Biochemist: The target is the BspA family leucine-rich repeat surface protein from Listeria monocytogenes.

Target sequence: DTSSVTDMYRVFNGCEKLKKLDVSNFDTSSATAMVQIFRNCSALEKLDVSNFNTSLVTNMRAMFAGCTSLEELDVSNFDTSSVTNMAAMFSDNEKLEKLDLSTFDTSSVTNMGTMFKNCTALKSLFLDNFTHAASSTDMFTGTTSLSYLFVSHNVSNFNGLENTNWYDEKNWVQFSNLSQLQTYHRKQSEPTGYRKGAFLSLTMDAMGGEFEDAKEQKVQSKISGEYWEEVIPVKEGHYFDGWYLDQNFTNKFDFSL

Starting minibinder: MLTPNEREIGEAFAEAVKADRDEGDPDALTVEHALGVAWMMGLSPEQREEFREYVREQLRRLQ

This is the structural model for those sequences.
């Protein structure tokens, strides 16, 4: 009876000693569930699932949860259009630094709870085509190294994301907390990338002169560790003597800071 | 008859069966599920039986 091959429930769950596993000969074309397949394969360092056919799969709950030694994972070949449950799918992947889910169609997904919980090494995450899910509790909890999040405008909550400074580098808009970030994101009409941290702005006042665009003020923004560009305005009949932090010209600005 | 990779998969599956049994899960994996794993690997009917027996042997060794 081949009906059992449609459900790959827990097939390698708890294989804590296994450092590598070659599944390249698996035919998964009839699988409808891939729940907890590799859960707690805590010694697994590499896993190639590029041969997996997921077109009939509806449930991927905890599929890679607890793969604490896994350094890379490419799931770009997955067809997720029929998936309804992605809860804990990548939970406790403590060594993954990048996870690109840009090919995921999550339009049928209702549960994304704990999906990235405790991905403590994750630095960049790509959720280009993610959509609303009814449950996303603790989705980003414990992503303490996450410094870049690219996310669909259809995602309205970042439950568990670090409550700290974030900014939209493309548009130079920054947020002092998660609430401000979420409010801003809900107004976006396209996927947007956010970086952890802050940027600095310098408003340069020509004090009656003009910059090359005929404006009397110029604003520059920079990330910490970069240098400000010295832009020199012109004012008829005057000589440029440098930039000052005060209107009495007693505190000269150092562009090397 | 089983290749080294097929034996490694059998060993991994036996560990999963043991882990399920130790948890007392009423829907726990059993040695009989090895036939489904063997089917996914493209094994012949004779090889599927060989794989199941290999899994059973590995499970005994884990106890």
């Amino acid at each position: 009876d081949t009906s059992s091959v449609t459900d790959m429930y827990r097939v390698f769950n708890g294989c804590e000693k296994l450092k590598k596993l070659d599944v390249s000969n698996f035919d998964t074309s009839s699988a409808t569930a891939m729940v907890q397949i590799f859960r707690n394969c805590s010694a697994l360092e590499k896993l190639d699932v590029s041969n997996f056919n997921t077109s009939l799969v509806t449930n991927m709950r905890a599929m890679f949860a607890g793969c604490t030694s896994l350094e890379e994972l490419d799931v770009s070949n997955f067809d997720t259009s029929s998936v309804t449950n992605m809860a804990a799918m990548f939970s406790d992947n403590e060594k993954l630094e990048k996870l690109d889910l840009s090919t995921f169609d999550t339009s049928s997904v209702t549960n994304m709870g704990t999906m990235f919980k405790n991905c403590t090494a994750l630095k960049s995450l790509f959720l280009d085509n993610f959509t609303h899910a009814a449950s996303s509790t603790d989705m980003f909890t414990g992503t303490t190294s996450l410094s870049y999040l690219f996310v669909s405008h259809n995602v309205s909550n970042f439950n568990g994301l670090e409550n700290t400074n974030w900014y939209d580098e493309k548009n130079w808009v920054q947020f002092s907390n998660l609430s401000q970030l979420q409010t801003y994101h809900r107004k976006q009409s396209e996927p947007t990338g956010y970086r952890k941290g802050a940027f600095l702005s310098l408003t340069m006042d020509a004090m009656g002169g003009e910059f090359e665009d005929a404006k009397e003020q110029k604003v520059q923004s920079k990330i910490s560790g970069e240098y400000w560009e010295e832009v020199i305005p012109v004012k008829e009949g005057h000589y440029f003597d440098g930039w000052y932090l005060d209107q009495n010209f007693t505190n000269k600005f150092d562009f090397s800071l | 008859m089983l290749t080294p990779n097929e034996r490694e998969i059998g060993e991994a599956f036996a560990e999963a069966v043991k882990a399920d049994r130790d948890e007392g899960d009423p829907d726990a994996l059993t040695v009989e599920h090895a036939l489904g794993v063997a089917w996914m690997m493209g094994l012949s009917p004779e090889q599927r039986e060989e794989f199941r027996e290999y899994v059973r042997e590995q499970l005994r060794r884990l106890q």

All structures and outcomes here come from computed predictions, not measurements.

The first step is A12V. It would impair recognition of the target: true or false?

Structural biologist: True, predicted recognition is impaired. Ala12, in the binder's first helix, rests against the target's Phe12 and Leu18, whereas the valine variant cannot be placed reliably. Valine is also nonpolar, so the likely problem is too little room for its branched side chain. The starting design remains the incumbent.

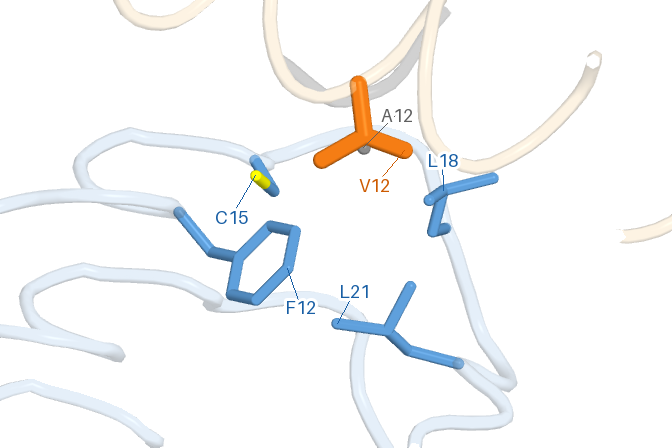
A12V beside target Phe12, Cys15, Leu18 and Leu21, with the old side chain gray, the new one orange and target residues blue. Dashes in these pictures mark polar contacts in a single prediction; some don't hold up in repeat predictions, and the text doesn't count them.

Biochemist: Does D25E make this a weaker binder?

Structural biologist: No, a stronger one is predicted. Asp25, in the binder's loop, only grazes target Tyr9 and Arg10. Glutamate hydrogen-bonds to Tyr9 and lies against Arg10, forming a salt bridge. Its extra methylene probably brings the same negative charge within reach. Binder Ile9 also gains contact with target Leu21. D25E joins the incumbent.

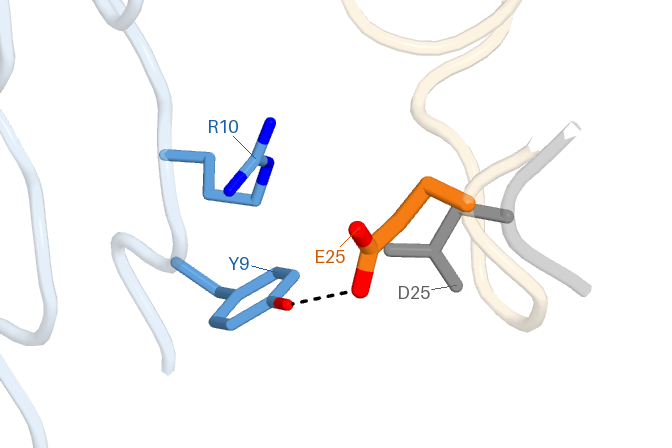
D25E with target Tyr9 and Arg10.

Biochemist: What's the binding outcome of N5S?

Structural biologist: A predicted reduction. Asn5, early in the binder's first helix, sits against target Asp22 and hydrogen-bonds to its backbone. Serine hardly reaches that residue, suggesting its hydroxyl falls short. Binder Ile9 also loses target Leu21.

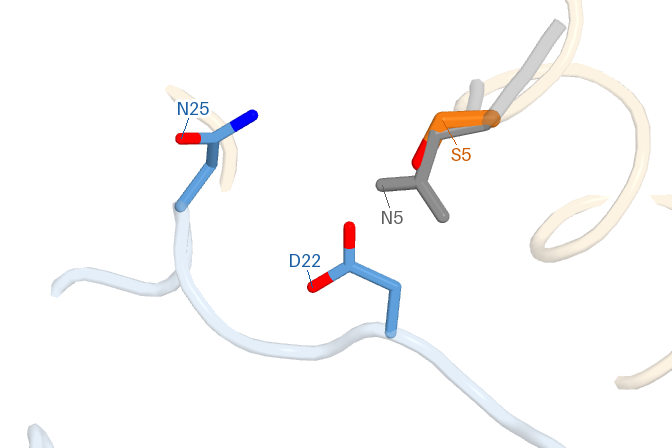
N5S with target Asp22 and Asn25.

Biochemist: Does V37F make a better or a worse binder?

Structural biologist: A far worse one, by prediction. Val37, in the binder's second helix, just brushes target Val11 and Phe26. With phenylalanine, no dependable bound arrangement emerges. Light contact need not mean there is space for an aromatic ring, and crowding is a plausible cause.

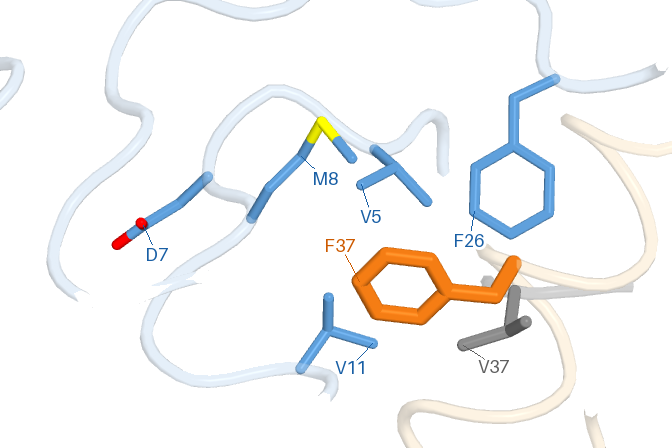
V37F among target Val5, Met8, Val11 and Phe26.

Biochemist: So if I introduce N5Q, does binding go down?

Structural biologist: Yes, predicted binding drops. Glutamine still touches target Asp22 but loses asparagine's backbone hydrogen bond, perhaps because the longer chain misplaces the amide. Binder Ala12 picks up target Cys15, while binder Ile9 loses target Leu21.

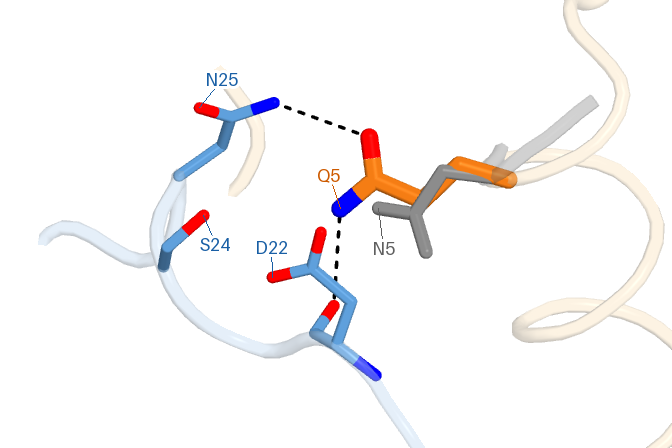
N5Q with target Asp22, Ser24 and Asn25.

Biochemist: Is binding preserved in the D27N variant?

Structural biologist: Preserved and improved, in the prediction. This binder loop position only skims target Tyr9 with either side chain, so its own contacts don't explain the gain. Nearby, binder Leu29 gains contact with target Val11; removing a negative charge may let the loop settle differently. The incumbent now carries D25E+D27N.

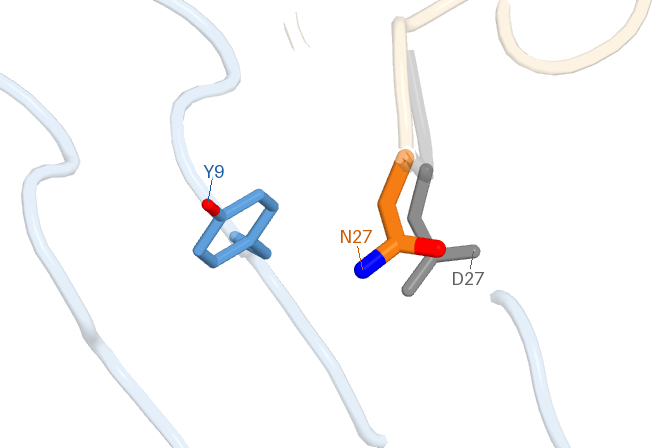
D27N with target Tyr9.

Biochemist: M40S would impair recognition of the target. True?

Structural biologist: True, predicted recognition is severely impaired. Met40, in the binder's second helix, nestles against target Met8 and Phe26 and shares a backbone-to-backbone hydrogen bond with target Asp27. Serine keeps that bond but loses the packing, which suggests the long nonpolar side chain matters. Binder Val37 gains target Phe26, but binder Ile9 and Glu25 lose their packing against target Leu21 and Tyr9, respectively.

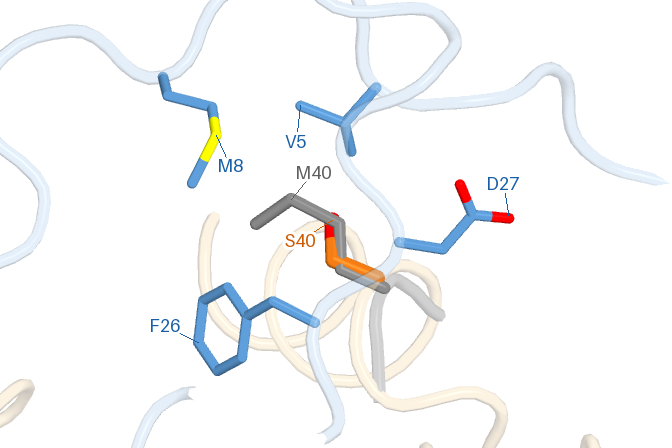
M40S with target Val5, Met8, Phe26 and Asp27.

Biochemist: Does E15L weaken binding?

Structural biologist: Yes, it is expected to be weaker. Glu15, in the binder's first helix, lightly touches target Cys15, Glu16 and Lys17. Leucine makes firmer contact with Cys15, so the contacts don't account for the decline. A charged side chain may better suit this partly polar surface.

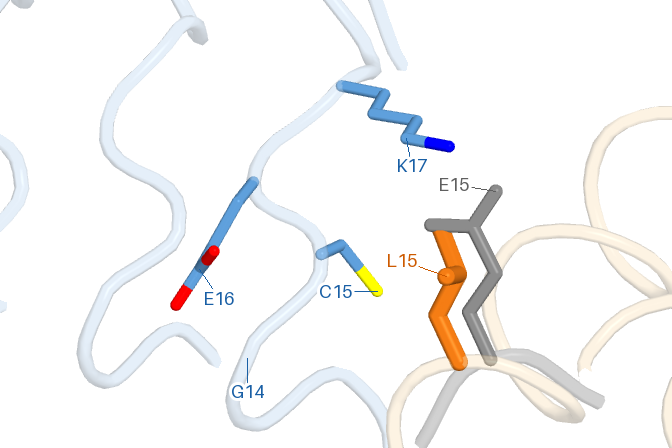
E15L with target Gly14, Cys15, Glu16 and Lys17.

Biochemist: What's the binding outcome of N5Y?

Structural biologist: A large predicted reduction. Tyrosine keeps both the contact with target Asp22 and the hydrogen bond to its backbone, though binder Ile9 loses target Leu21. That hardly explains so large a drop; the bulky ring may disturb how the helix sits.

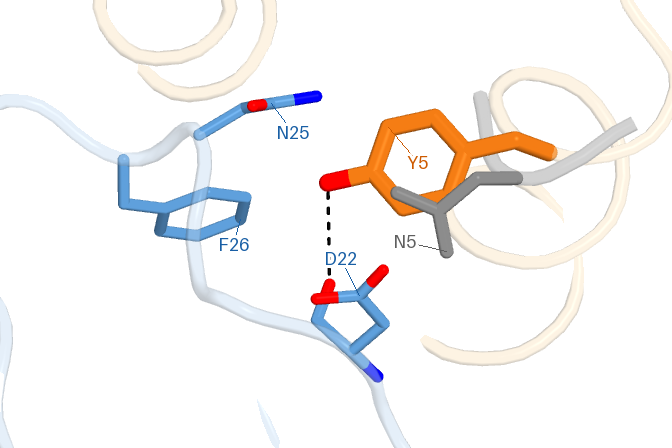
N5Y with target Asp22, Asn25 and Phe26.

Biochemist: Would you judge the N5K variant a better or a worse binder?

Structural biologist: Much worse, as modelled. Where asparagine bonds to the backbone of target Asp22, lysine leaves the complex too uncertain to describe. A positive charge near an aspartate might look attractive, but a long, flexible amine is apparently no substitute for the compact amide.

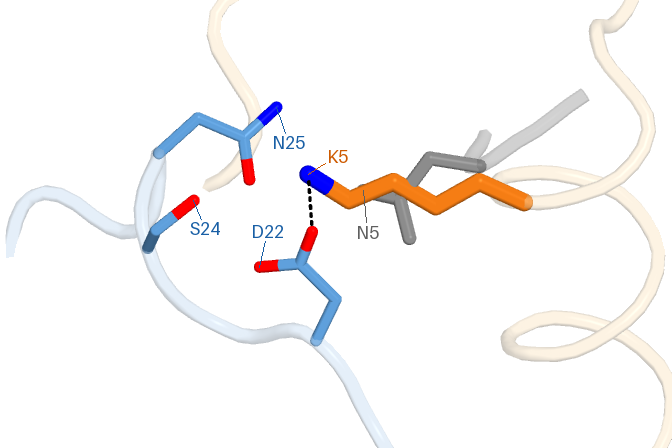
N5K with target Asp22, Ser24 and Asn25.

Biochemist: If I introduce N5Q now, with D27N present, does binding go down?

Structural biologist: Yes, predicted binding drops sharply. Earlier, glutamine retained some of asparagine's contact with target Asp22; here the binder has no trustworthy placement. The substitution is unfavorable in both backgrounds, and the contacts can't tell us why the penalty grows.

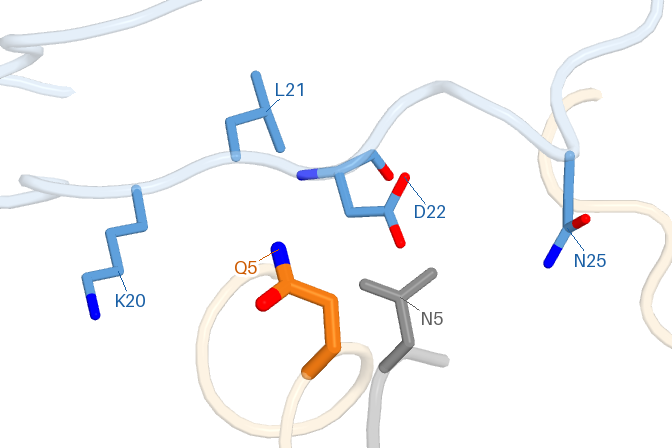
N5Q with target Lys20, Leu21, Asp22 and Asn25.

Biochemist: Is binding preserved with N5H?

Structural biologist: No, it's predicted to be reduced. Histidine, like asparagine, touches target Asp22 and bonds to its backbone, yet binder Ile9 again loses target Leu21. As with tyrosine, the hydrogen bond alone seems insufficient, and side-chain shape probably matters too.

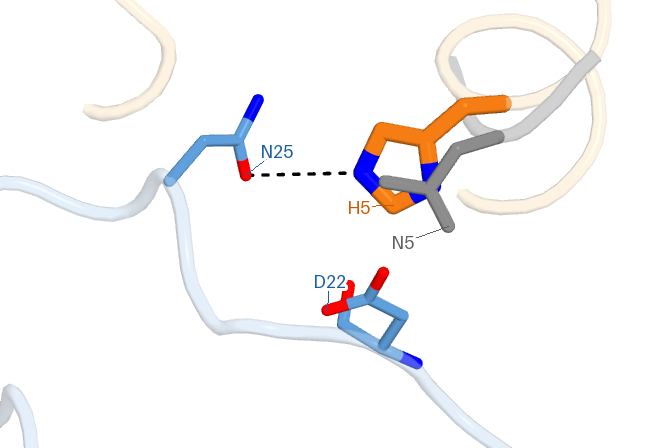
N5H with target Asp22 and Asn25.

Biochemist: E23Q would impair recognition. True?

Structural biologist: True, according to the prediction. Glu23, late in the binder's first helix, forms a salt bridge with target Arg10. Glutamine makes only glancing contact with target Arg10, Asn13 and Arg39, and binder Glu25 stops packing against target Tyr9. Since glutamine is similar in size but neutral, the missing charge is the likely cause.

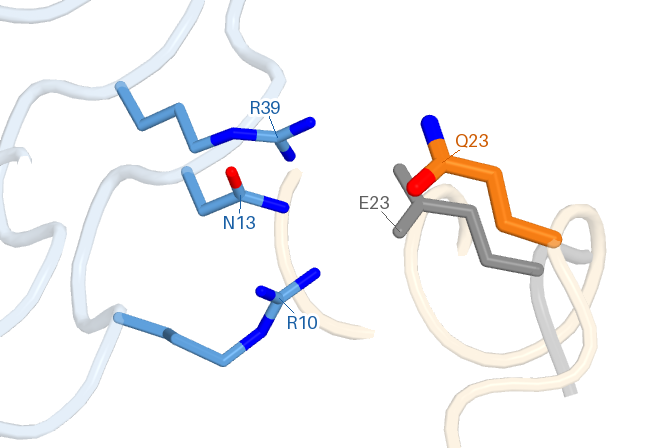
E23Q with target Arg10, Asn13 and Arg39.

Biochemist: Does I9K make it a weaker binder?

Structural biologist: Yes, far weaker in the prediction. Ile9, in the binder's first helix, fits against target Phe12, Leu21 and Phe26. The lysine variant finds no convincing docking position. Burying a charge among those nonpolar side chains would mean stripping away its water with little compensation.

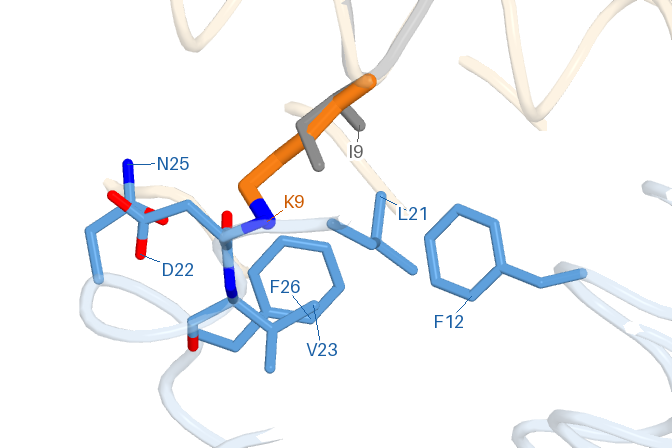
The I9K variant laid onto the earlier design's pose, near target Phe12, Leu21 and Phe26.

Biochemist: What's the binding outcome of E15D?

Structural biologist: A computed reduction. Glutamate's light touch on target Cys15, Glu16 and Lys17 gives way to no persistent contact, and binder Ile9 loses target Leu21. Aspartate keeps the charge but is shorter. Taken with leucine, this suggests that both reach and polarity count here.

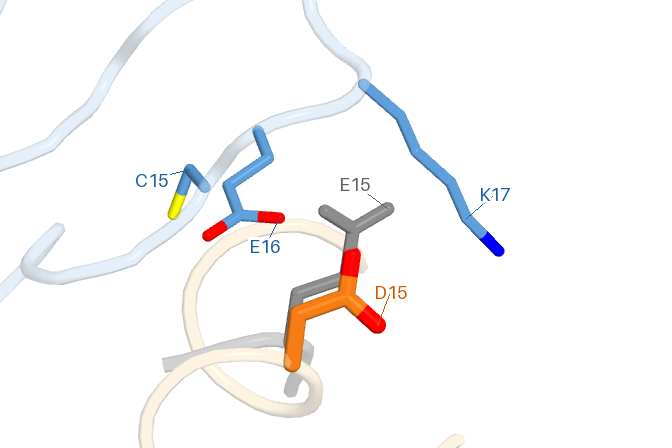
E15D with target Cys15, Glu16 and Lys17.

Biochemist: Does I9R turn this into a better or a worse binder?

Structural biologist: A far worse one is predicted. Isoleucine's fit against target Phe12, Leu21 and Phe26 is replaced by an uncertain complex. Arginine, like lysine, is long and charged, and probably mismatches this hydrophobic patch in both shape and chemistry.

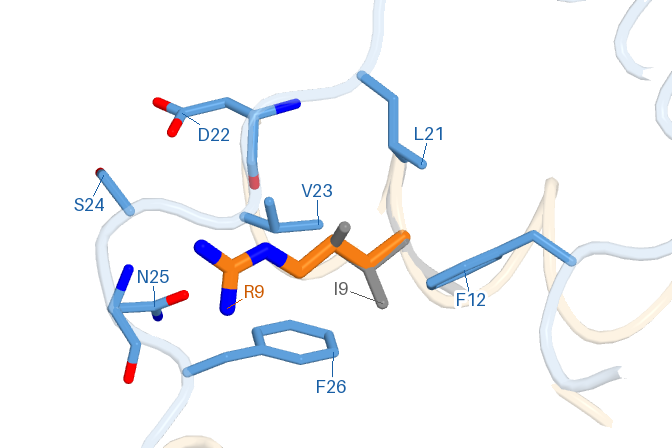
The I9R variant laid onto the earlier design's pose, near target Phe12, Leu21 and Phe26.

Biochemist: So if I introduce A19V, does binding go down?

Structural biologist: No, predicted binding goes up. Ala19, in the binder's first helix, scarcely meets target Asn13 and Gly14, while valine settles against Gly14. Glycine has no side chain, which plausibly leaves room for valine's methyl groups to cover its backbone. This step adds A19V to the incumbent.

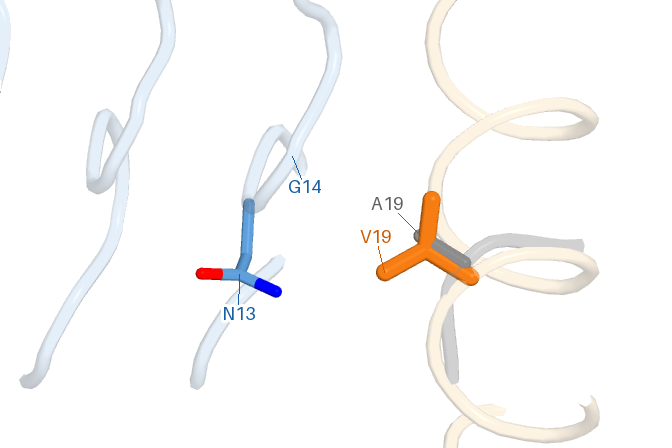
A19V with target Asn13 and Gly14.

Biochemist: Which design comes out best overall?

Structural biologist: The one carrying A19V+D25E+D27N. Its predicted binding is far better than the starting design's, and its interface is modelled with confidence.

Final sequence: MLTPNEREIGEAFAEAVKVDRDEGEPNALTVEHALGVAWMMGLSPEQREEFREYVREQLRRLQ

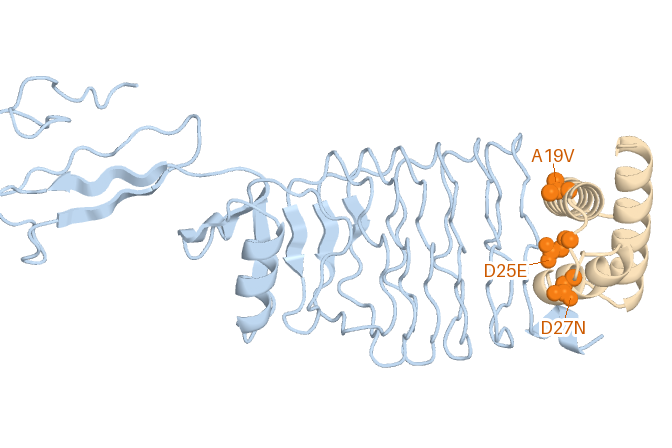
The whole final complex, with the target pale blue, the binder pale orange and the side chains changed by A19V+D25E+D27N as orange spheres.

Biochemist: What does this target want from a binder?

Structural biologist: The predictions favor nonpolar side chains over the hydrophobic residues in its loops: binder Ile9 against target Phe12, Leu21 and Phe26, and binder Met40 against target Met8 and Phe26. Binder Phe13, Ala16, Leu29, Trp39 and Met41 add further packing, though no substitution tests them. The preferred size depends on the site, with alanine favored at binder position 12 and valine at 19 and 37.

Around that core, they favor polar groups with suitable reach. Target Arg10 forms salt bridges with binder Asp20, Glu23 and Glu25, and Glu25 also hydrogen-bonds to target Tyr9. More acid isn't always better, since binder position 27 prefers asparagine to aspartate. Binder Asn5, bonded to the backbone of target Asp22, beats every replacement tried. So does binder Glu15, which rests against target Cys15 in the final model.

On the binder, the predictions argue against positive charge at position 9, extra bulk at 12 or 37, a small polar residue at 40, neutralizing Glu23, shortening Glu15 or Glu25, and exchanging Asn5 even for a residue that keeps its hydrogen bond.